User: The target is a DUF995 domain-containing protein from Alphaproteobacteria, possibly just one domain of it, and the binder is a nanobody.

Target sequence: MRKTLLTAIAAMAIATTFALADADVMASRYGNTTVSTDAKGAQTKVYYNADHTFTWKSGDTGGKGTWKVENGKICLTYEGTLPAGFTNPFCAPVVERKVGDNWSVGEGDNKRTVTVVKGIQ

Starting nanobody: QVQLQESGGGLVQAGGSLRLSCAASGTIFSINYAGWYRQAPGKERELVAGITNVGSTNYADSVKGRFTISRDNAKNTVYLQMNSLKPEDTAVYYCAVYEWDPDVPPYFLDYWGQGTQVTVSS

The predicted pose of the binder on its target:
């Protein structure tokens, strides 16, 4: 919206309020830890921050980058070197989660269980 | 579950063209990256071209300017247009798709087709 239009559009402020009332789908992640666990019990932890950064850890490895949500998709841009053939960003449908939720990604031997735990762990 | 079917391979003379297709079945929302790989006899499998769900592409140096990867999300299909083919392009070509999830950032679930033969005669 151009600055010259902001003072003339009181109805637009109401519409903007409705967009903000649909809430930040990622808010429950901030200050908390998303933990995934593979079939052997190995864990990966992801930390999403309100400033649109993220970090992750798995054993002795880790990484970081930025994220955004647009049109129902979350997209991550990894910092650093990607495996050959892979190019930022990486996108998937975003699903709102709460502390204590449990879900799965992958199938069969590749299945991982995921939860959000309170606090930085 | 993602299942892949390649088609479009065959025998072609040097300088010719082929168009490979890879039809993926399963949920379209789980496919973040798709690629074409090739393996010639006695050689390791190598990346030829890749494409993300937002349309970003990358190519092996050996095929830049000759090959074009594209995708049709409505048909859940990935294509490789191969022009100016050379005998060195002779290989089995494999389609691969990668499922990625934001809650396990370093992890990719890869699914592969069975391959389609491309043979370029001199």
């Amino acid at each position: 919206m151009r600055k010259t239009l902001l003072t003339a559009i009181a109805a637009m402020a109401i519409a903007t309020t409705f967009a903000l009332a649909d809430a930040d789908v990622m808010a429950s992640r901030y200050g908390n830890t998303t933990v995934s666990t593979d079939a052997k019990g190995a864990q990966t932890k992801v930390y999403y921050n309100a400033d649109h950064t993220f970090t992750w850890k798995s054993g002795d490895t880790g990484g970081k980058g930025t994220w955004k949500v647009e049109n129902g998709k979350i997209c991550l841009t990894y910092e650093g070197t990607l495996p050959a053939g892979f190019t930022n960003p990486f996108c998937a449908p975003v699903v709102e989660r709460k502390v204590g939720d449990n879900w799965s990604v992958g199938e069969g031997d590749n299945k991982r269980t995921v939860t959000v735990v309170k606090g930085i762990q | 579950q993602v299942q892949l079917q390649e088609s479009g391979g065959g025998l072609v003379q040097a300088g010719g063209s082929l168009r490979l297709s890879c039809a993926a079945s399963g949920t379209i929302f789980s496919i973040n990256y798709a690629g074409w790989y090739r393996q010639a006899p006695g050689k390791e499998r190598e990346l030829v071209a890749g494409i993300t769900n937002v349309g970003s592409t990358n190519y092996a140096d050996s095929v830049k300017g000759r090959f074009t990867i594209s995708r049709d999300n409505a048909k859940n299909t990935v294509y490789l247009q191969m022009n100016s083919l050379k005998p060195e392009d002779t290989a089995v070509y494999y389609c691969a798709v990668y499922e990625w999830d934001p809650d396990v950032p370093p992890y990719f679930l890869d699914y592969w087709g069975q391959g389609t033969q491309v043979t370029v005669s001199s």

What is the site like?

Reply: It is mostly beta strands and adjoining loops. The target offers aromatic residues such as Y48, W56, Y78, F86 and F90, alongside the charged R29 and R112. The nanobody starts out binding mainly through CDR3, with help from CDR1. Numbering is sequential along each chain, not an antibody scheme. Structures and outcomes alike come from a prediction model, without any lab measurement.

User: Up, down or flat: how does the N32Q/L109I variant affect binding?

Reply: Up, by prediction. In CDR1, N32 only grazes the target's F90 and C91, while the longer Q32 rests on F90 and hydrogen-bonds to the C91 backbone. In CDR3, position 109 shifts from the target's N110 to V105 and G106. Better reach and nonpolar packing may both help. This variant becomes the template for further replacements.

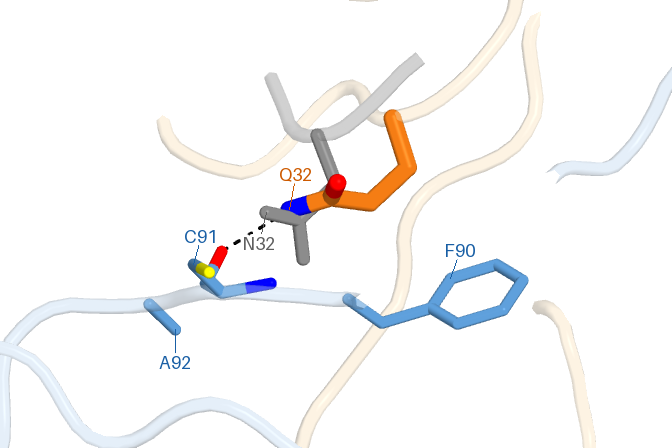
N32Q, with the old side chain gray, the new one orange, and target residues F90, C91 and A92 blue. These views use one predicted model apiece and draw its polar contacts as dashes; a bond that most other predictions lack is treated as absent in the text.

User: If the template acquires T52S, which way does binding move?

Reply: Probably nowhere; the prediction is flat. T52 in CDR2 has no lasting target contact, and the smaller serine just brushes the target's G85 and T87. The binder's neighboring N53 and V54 gain contacts with that loop, apparently too little to matter, so the template stays.

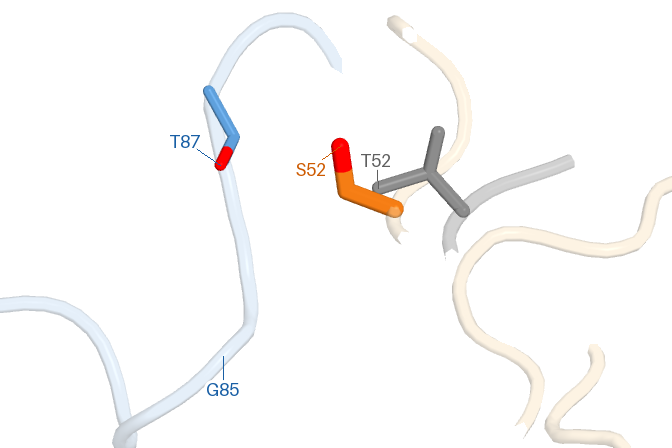
T52S beside the target's G85 and T87.

User: Does F29D/W100F/Y107H/F108M weaken or strengthen binding?

Reply: It is predicted to strengthen it. In CDR1, position 29 trades packing on the target's P93 for a salt bridge to K73. In CDR3, F100 keeps tryptophan's nonpolar contacts with the target's L76, F90, C91 and A92, without the hydrogen bond to Y78. H107 hydrogen-bonds to the target's T44 and R112, where tyrosine bonds to S58. M108 covers the target's F86 and F90 as phenylalanine does. No replacement can be credited alone, and all enter the template.

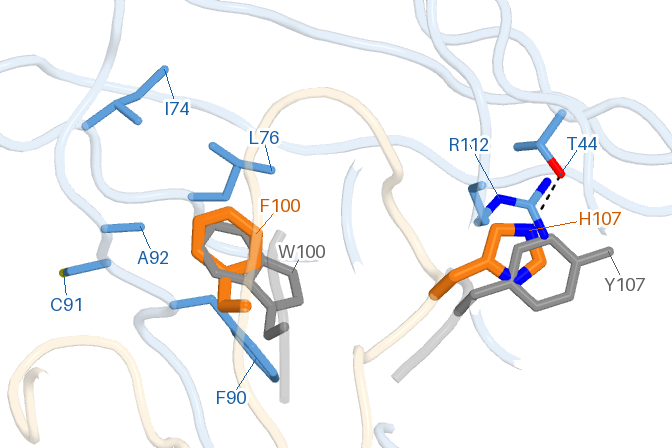
W100F and Y107H among the target's T44, L76, F90, C91, A92 and R112.

User: Does S30G/Y33N/F100Y/P106A strengthen the nanobody's hold?

Reply: No, predicted binding gets weaker. G30 gives up the target's A92, and N33 keeps F86 but loses G85. Y100 hydrogen-bonds to the target's Y78 but leaves L76, C91 and A92. A106 still touches the target's W56, and swaps packing on Y78 for a backbone hydrogen bond. The new polar contacts seem not to repay the lost packing. The template is unchanged.

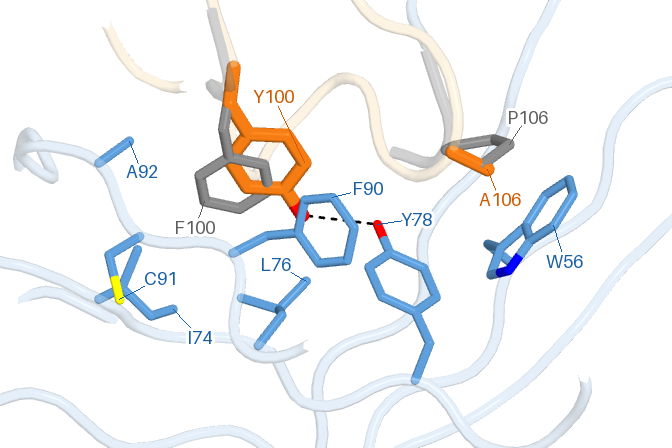
F100Y and P106A near the target's W56, L76, Y78 and F90.

User: Is binding up, down or flat with Y98F/F100N?

Reply: Flat, as modelled. In CDR3, F98 loses tyrosine's contact with the target's F86. N100 lets go of the target's L76 and A92 but stays against F90 and C91, adding a hydrogen bond to the C91 backbone. That bond may offset the losses, so a ring at 100 looks dispensable. The template keeps Y98 and F100.

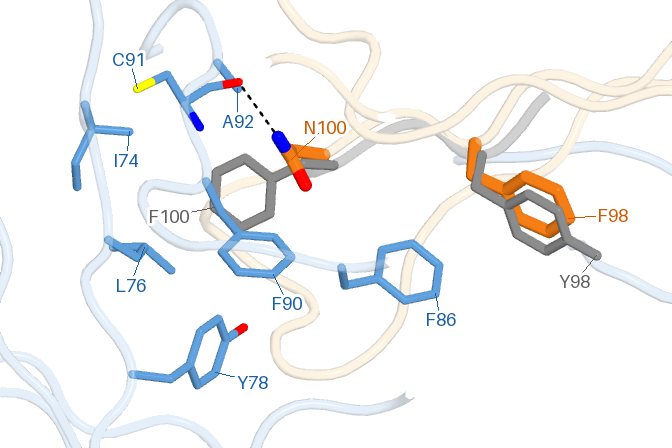
Y98F and F100N with the target's L76, F86, F90 and C91.

User: Suppose the template takes Y33L/Y98D/D103S/P105R. Where does binding go?

Reply: Sharply downward, most likely, and no reliable bound arrangement emerges. In the template, Y33 and Y98 lean on the target's F86, D103 forms a salt bridge with R29, and P105 nestles against V46, L76 and Y78. Removing that salt bridge or putting charges against nonpolar surfaces could each be costly, but the causes cannot be separated. The variant is dropped.

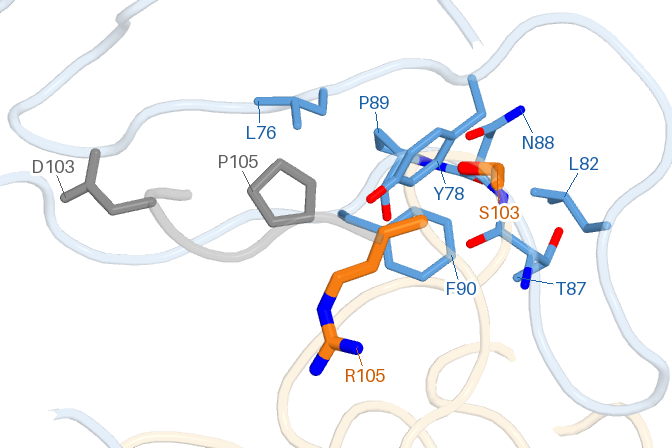
D103S and P105R overlaid on the template's pose, with the target's L76, Y78 and F90.

User: Is binding weaker or stronger with D29N/S30R/P102Y/P106L?

Reply: Weaker, the model predicts. Neutral N29 loses the salt bridge to the target's K73, while R30 extends from A92 to P93. Y102 keeps proline's contacts with the target's Y48 and I74 and also reaches L76, V94 and V95. L106 holds the target's W56 but not Y78. Nearby, the binder's D103 and V104 shed some packing, so the bulkier residues may unsettle CDR3 despite touching more. The template stands.

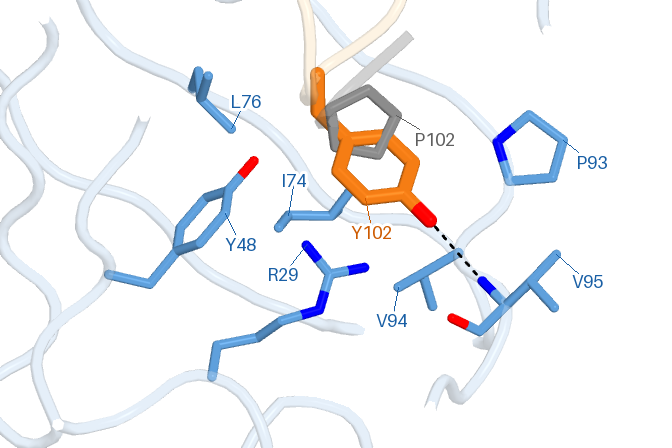
P102Y among the target's Y48, I74, L76, V94 and V95.

User: Does Q32R/P102T/Y111D give a firmer grip?

Reply: No, the expected grip is far weaker, and the model cannot place the nanobody with confidence. In the template, Q32 lies on the target's F90, and P102 touches I74 while its backbone hydrogen-bonds to Y48. Y111 in CDR3 only skims the target's G106. Losing proline's rigidity or bringing a charge next to F90 might be responsible. Nothing carries forward.

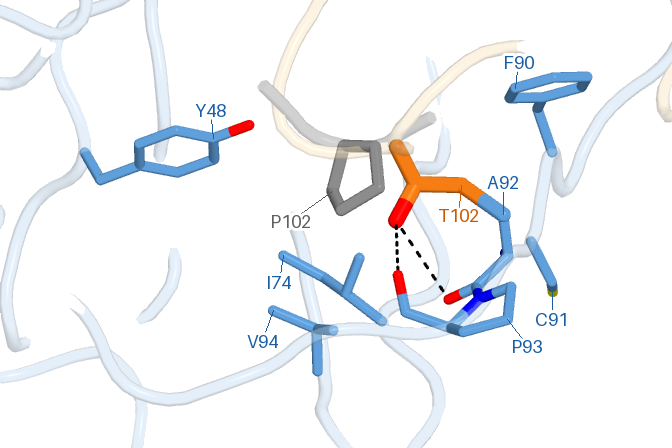
P102T with the target's Y48 and I74.

User: Up, down or flat for Q32L/Y33F?

Reply: Flat, according to the prediction. L32 keeps glutamine's contact with the target's F90 and adds F86, a natural fit for a nonpolar side chain. F33, however, loses tyrosine's contacts with the target's G85 and F86. Gain and loss may cancel, and the template remains as it is.

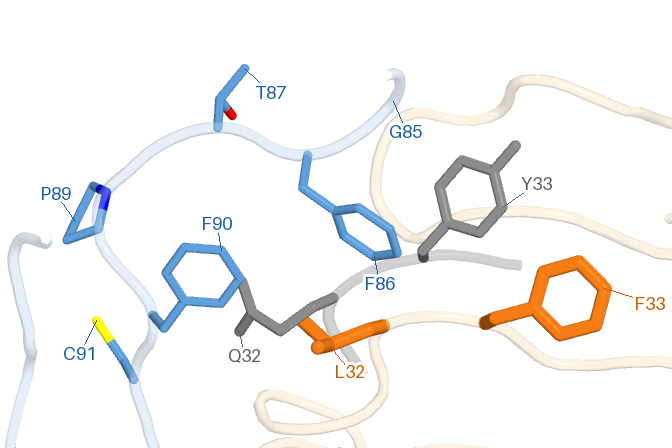
Q32L and Y33F beside the target's G85, F86 and F90.

User: If N53V/F100W/D103Y goes into the template, which way does binding move?

Reply: Steeply downward in the prediction, with no trustworthy complex. N53 has only glancing contact with the target's T87 and P89, and tryptophan already fits at 100 in the starting design. Suspicion therefore falls on D103Y, which puts a bulky neutral ring where a small acid pairs with the target's R29 and sits against T34 and W103. The template is kept.

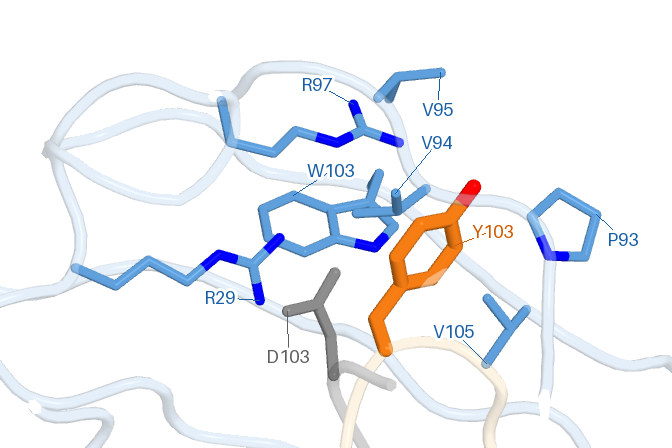
D103Y near the target's R29, R97 and W103.

User: Does F100Y/D101H weaken or strengthen binding?

Reply: It weakens predicted binding. H101 touches the target's V105 just as aspartate does. Y100 again hydrogen-bonds to the target's Y78 and leaves L76 and A92, while the binder's P105 also loses L76. Both tyrosine variants share this pattern, suggesting that the hydroxyl shifts CDR3 unfavorably, though neither tests it alone. F100 and D101 stay.

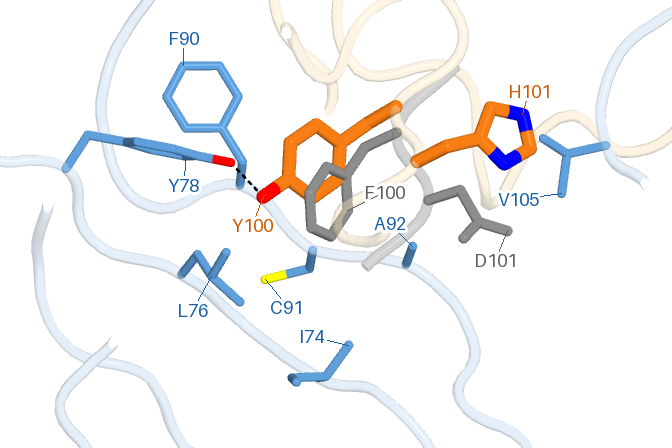
F100Y and D101H with the target's L76, Y78, F90 and V105.

User: Does Y33L by itself tighten the hold?

Reply: No, modelled binding stays roughly where it is. Leucine covers the target's G85 and F86 as tyrosine does, so neither ring nor hydroxyl seems necessary. That also makes Y33L an unlikely cause of the collapse with Y33L/Y98D/D103S/P105R. The template retains Y33.

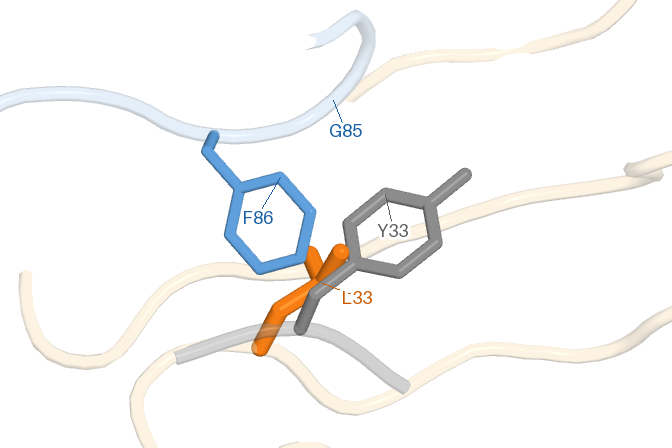
Y33L against the target's G85 and F86.

User: Does D29H/V104I/D110E send binding up, down or flat?

Reply: Up, as computed. H29 gives up the salt bridge to the target's K73 and rests on P93, like the original phenylalanine. I104 meets the same target residues as valine, S36, V105 and R112, perhaps filling the space more fully. The binder's E110 touches the target's N110 without aspartate's hydrogen bonds. The contacts do not clearly explain the gain. This variant is the new template.

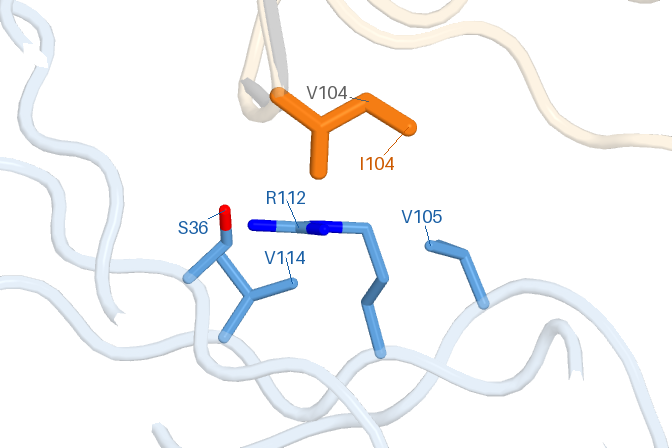
V104I among the target's S36, V105, R112 and V114.

User: Imagine the template with F100L/D103Y. Which way does binding go?

Reply: Far downward, most likely, with no dependable docking position. Leucine would keep position 100 nonpolar against the target's L76 and F90, whereas tyrosine cannot form D103's salt bridge to R29. Every variant that replaces D103 fares this badly, which points to that aspartate, although it is never changed alone. The template keeps both residues.

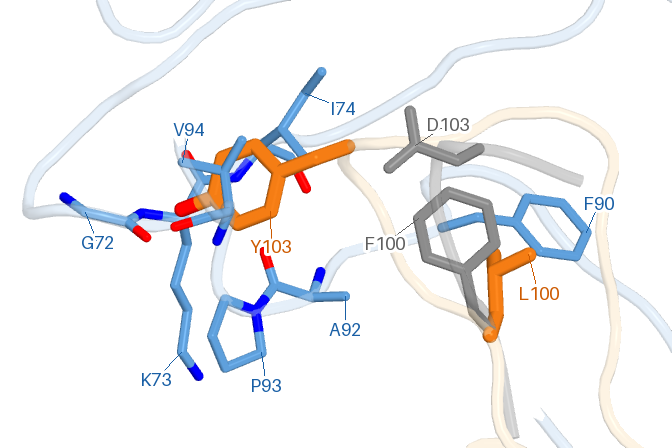
F100L and D103Y superimposed on the template's pose, near the target's I74, F90, A92 and P93.

User: Does P106G weaken binding or strengthen it?

Reply: Neither; the prediction is steady. Glycine loses proline's packing on the target's W56, but its backbone hydrogen-bonds to Y78, and other CDR3 contacts rearrange. This proline appears replaceable, though without benefit, so it stays in the template.

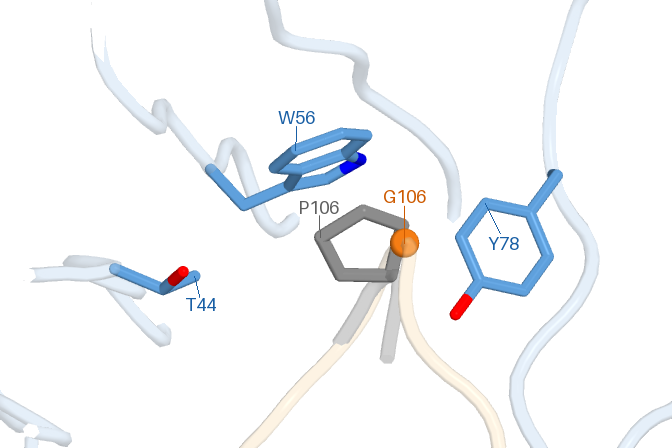
P106G beside the target's T44, W56 and Y78.

User: Does T52S strengthen the hold of the current template?

Reply: Yes, here it is predicted to strengthen binding. T52 grazes the target's G85, serine grazes both G85 and T87, and the binder's V54 settles onto T87. Dropping a methyl group may let CDR2 sit closer. Yet similar contacts bring no gain on the earlier template, so they do not explain the difference. S52 is carried forward.

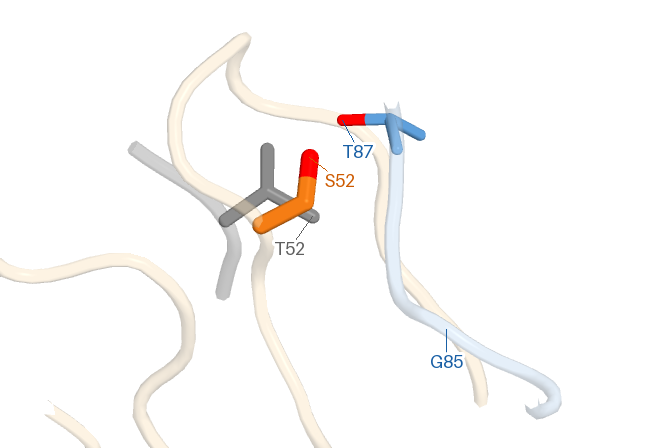
T52S next to the target's G85 and T87.

User: With Q32D/N53S/I104V, is binding up, down or flat?

Reply: Down, by prediction. In this template, Q32 lies on the target's F86 and F90 and hydrogen-bonds to the T87 and P89 backbone, whereas the shorter, charged D32 merely brushes C91. S53 loses asparagine's hydrogen bonds to the target's T87 and P89. V104 keeps isoleucine's partners, so the lost hold on the target's loop is the likelier cause. The template is unchanged.

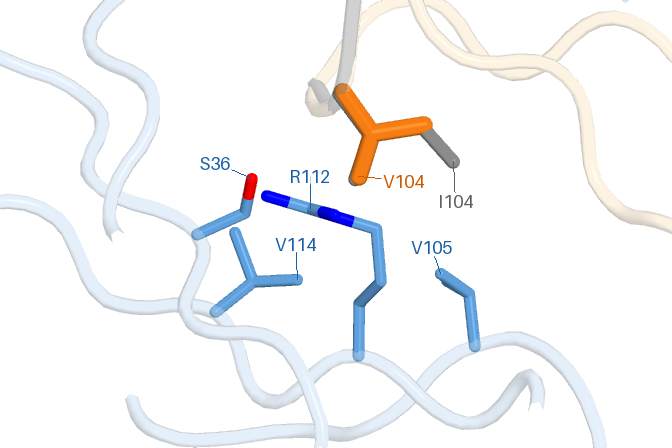
I104V with the target's S36, V105, R112 and V114.

User: Which design comes out best overall?

Reply: The template carrying F29H/N32Q/T52S/W100F/V104I/Y107H/F108M/L109I/D110E relative to the start. Its predicted binding is far better than the starting design's, and its interface is modelled with confidence.

Final sequence: QVQLQESGGGLVQAGGSLRLSCAASGTIHSIQYAGWYRQAPGKERELVAGISNVGSTNYADSVKGRFTISRDNAKNTVYLQMNSLKPEDTAVYYCAVYEFDPDIPPHMIEYWGQGTQVTVSS

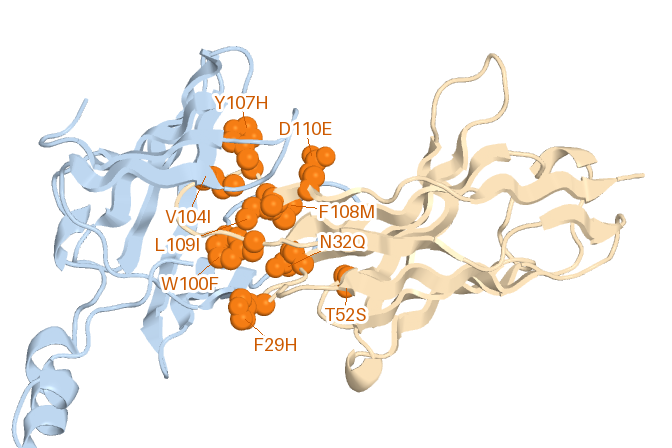
The whole final complex, with the target pale blue, the binder pale orange and side chains that differ from the start as orange spheres.

User: What does this target want from a binder?

Reply: The predictions favor a CDR3 that lays nonpolar side chains across the strands and keeps an aspartate at 103, paired with the target's R29. Around it, they favor phenylalanine at 100 against the target's L76 and F90, prolines at 102 and 105 against I74 and V46, and a branched nonpolar residue at 104 against V105. Histidine at 107 suits the target's T44 and R112, methionine at 108 suits F86 and F90, and isoleucine at 109 suits V105. Most of these preferences are inferred from combined replacements.

Along the target's loop from G85 to P89 and the adjoining F90, the predictions favor a long, uncharged residue at binder position 32, serine at 52 depending on the background, and asparagine at 53 for hydrogen bonding. Position 33 tolerates leucine, and 106 tolerates glycine.

The changes to avoid, judging by the variants containing them, are replacing D103 or P102, tyrosine at 100, and charges at 32, 98 or 105, where the binder meets nonpolar target surface.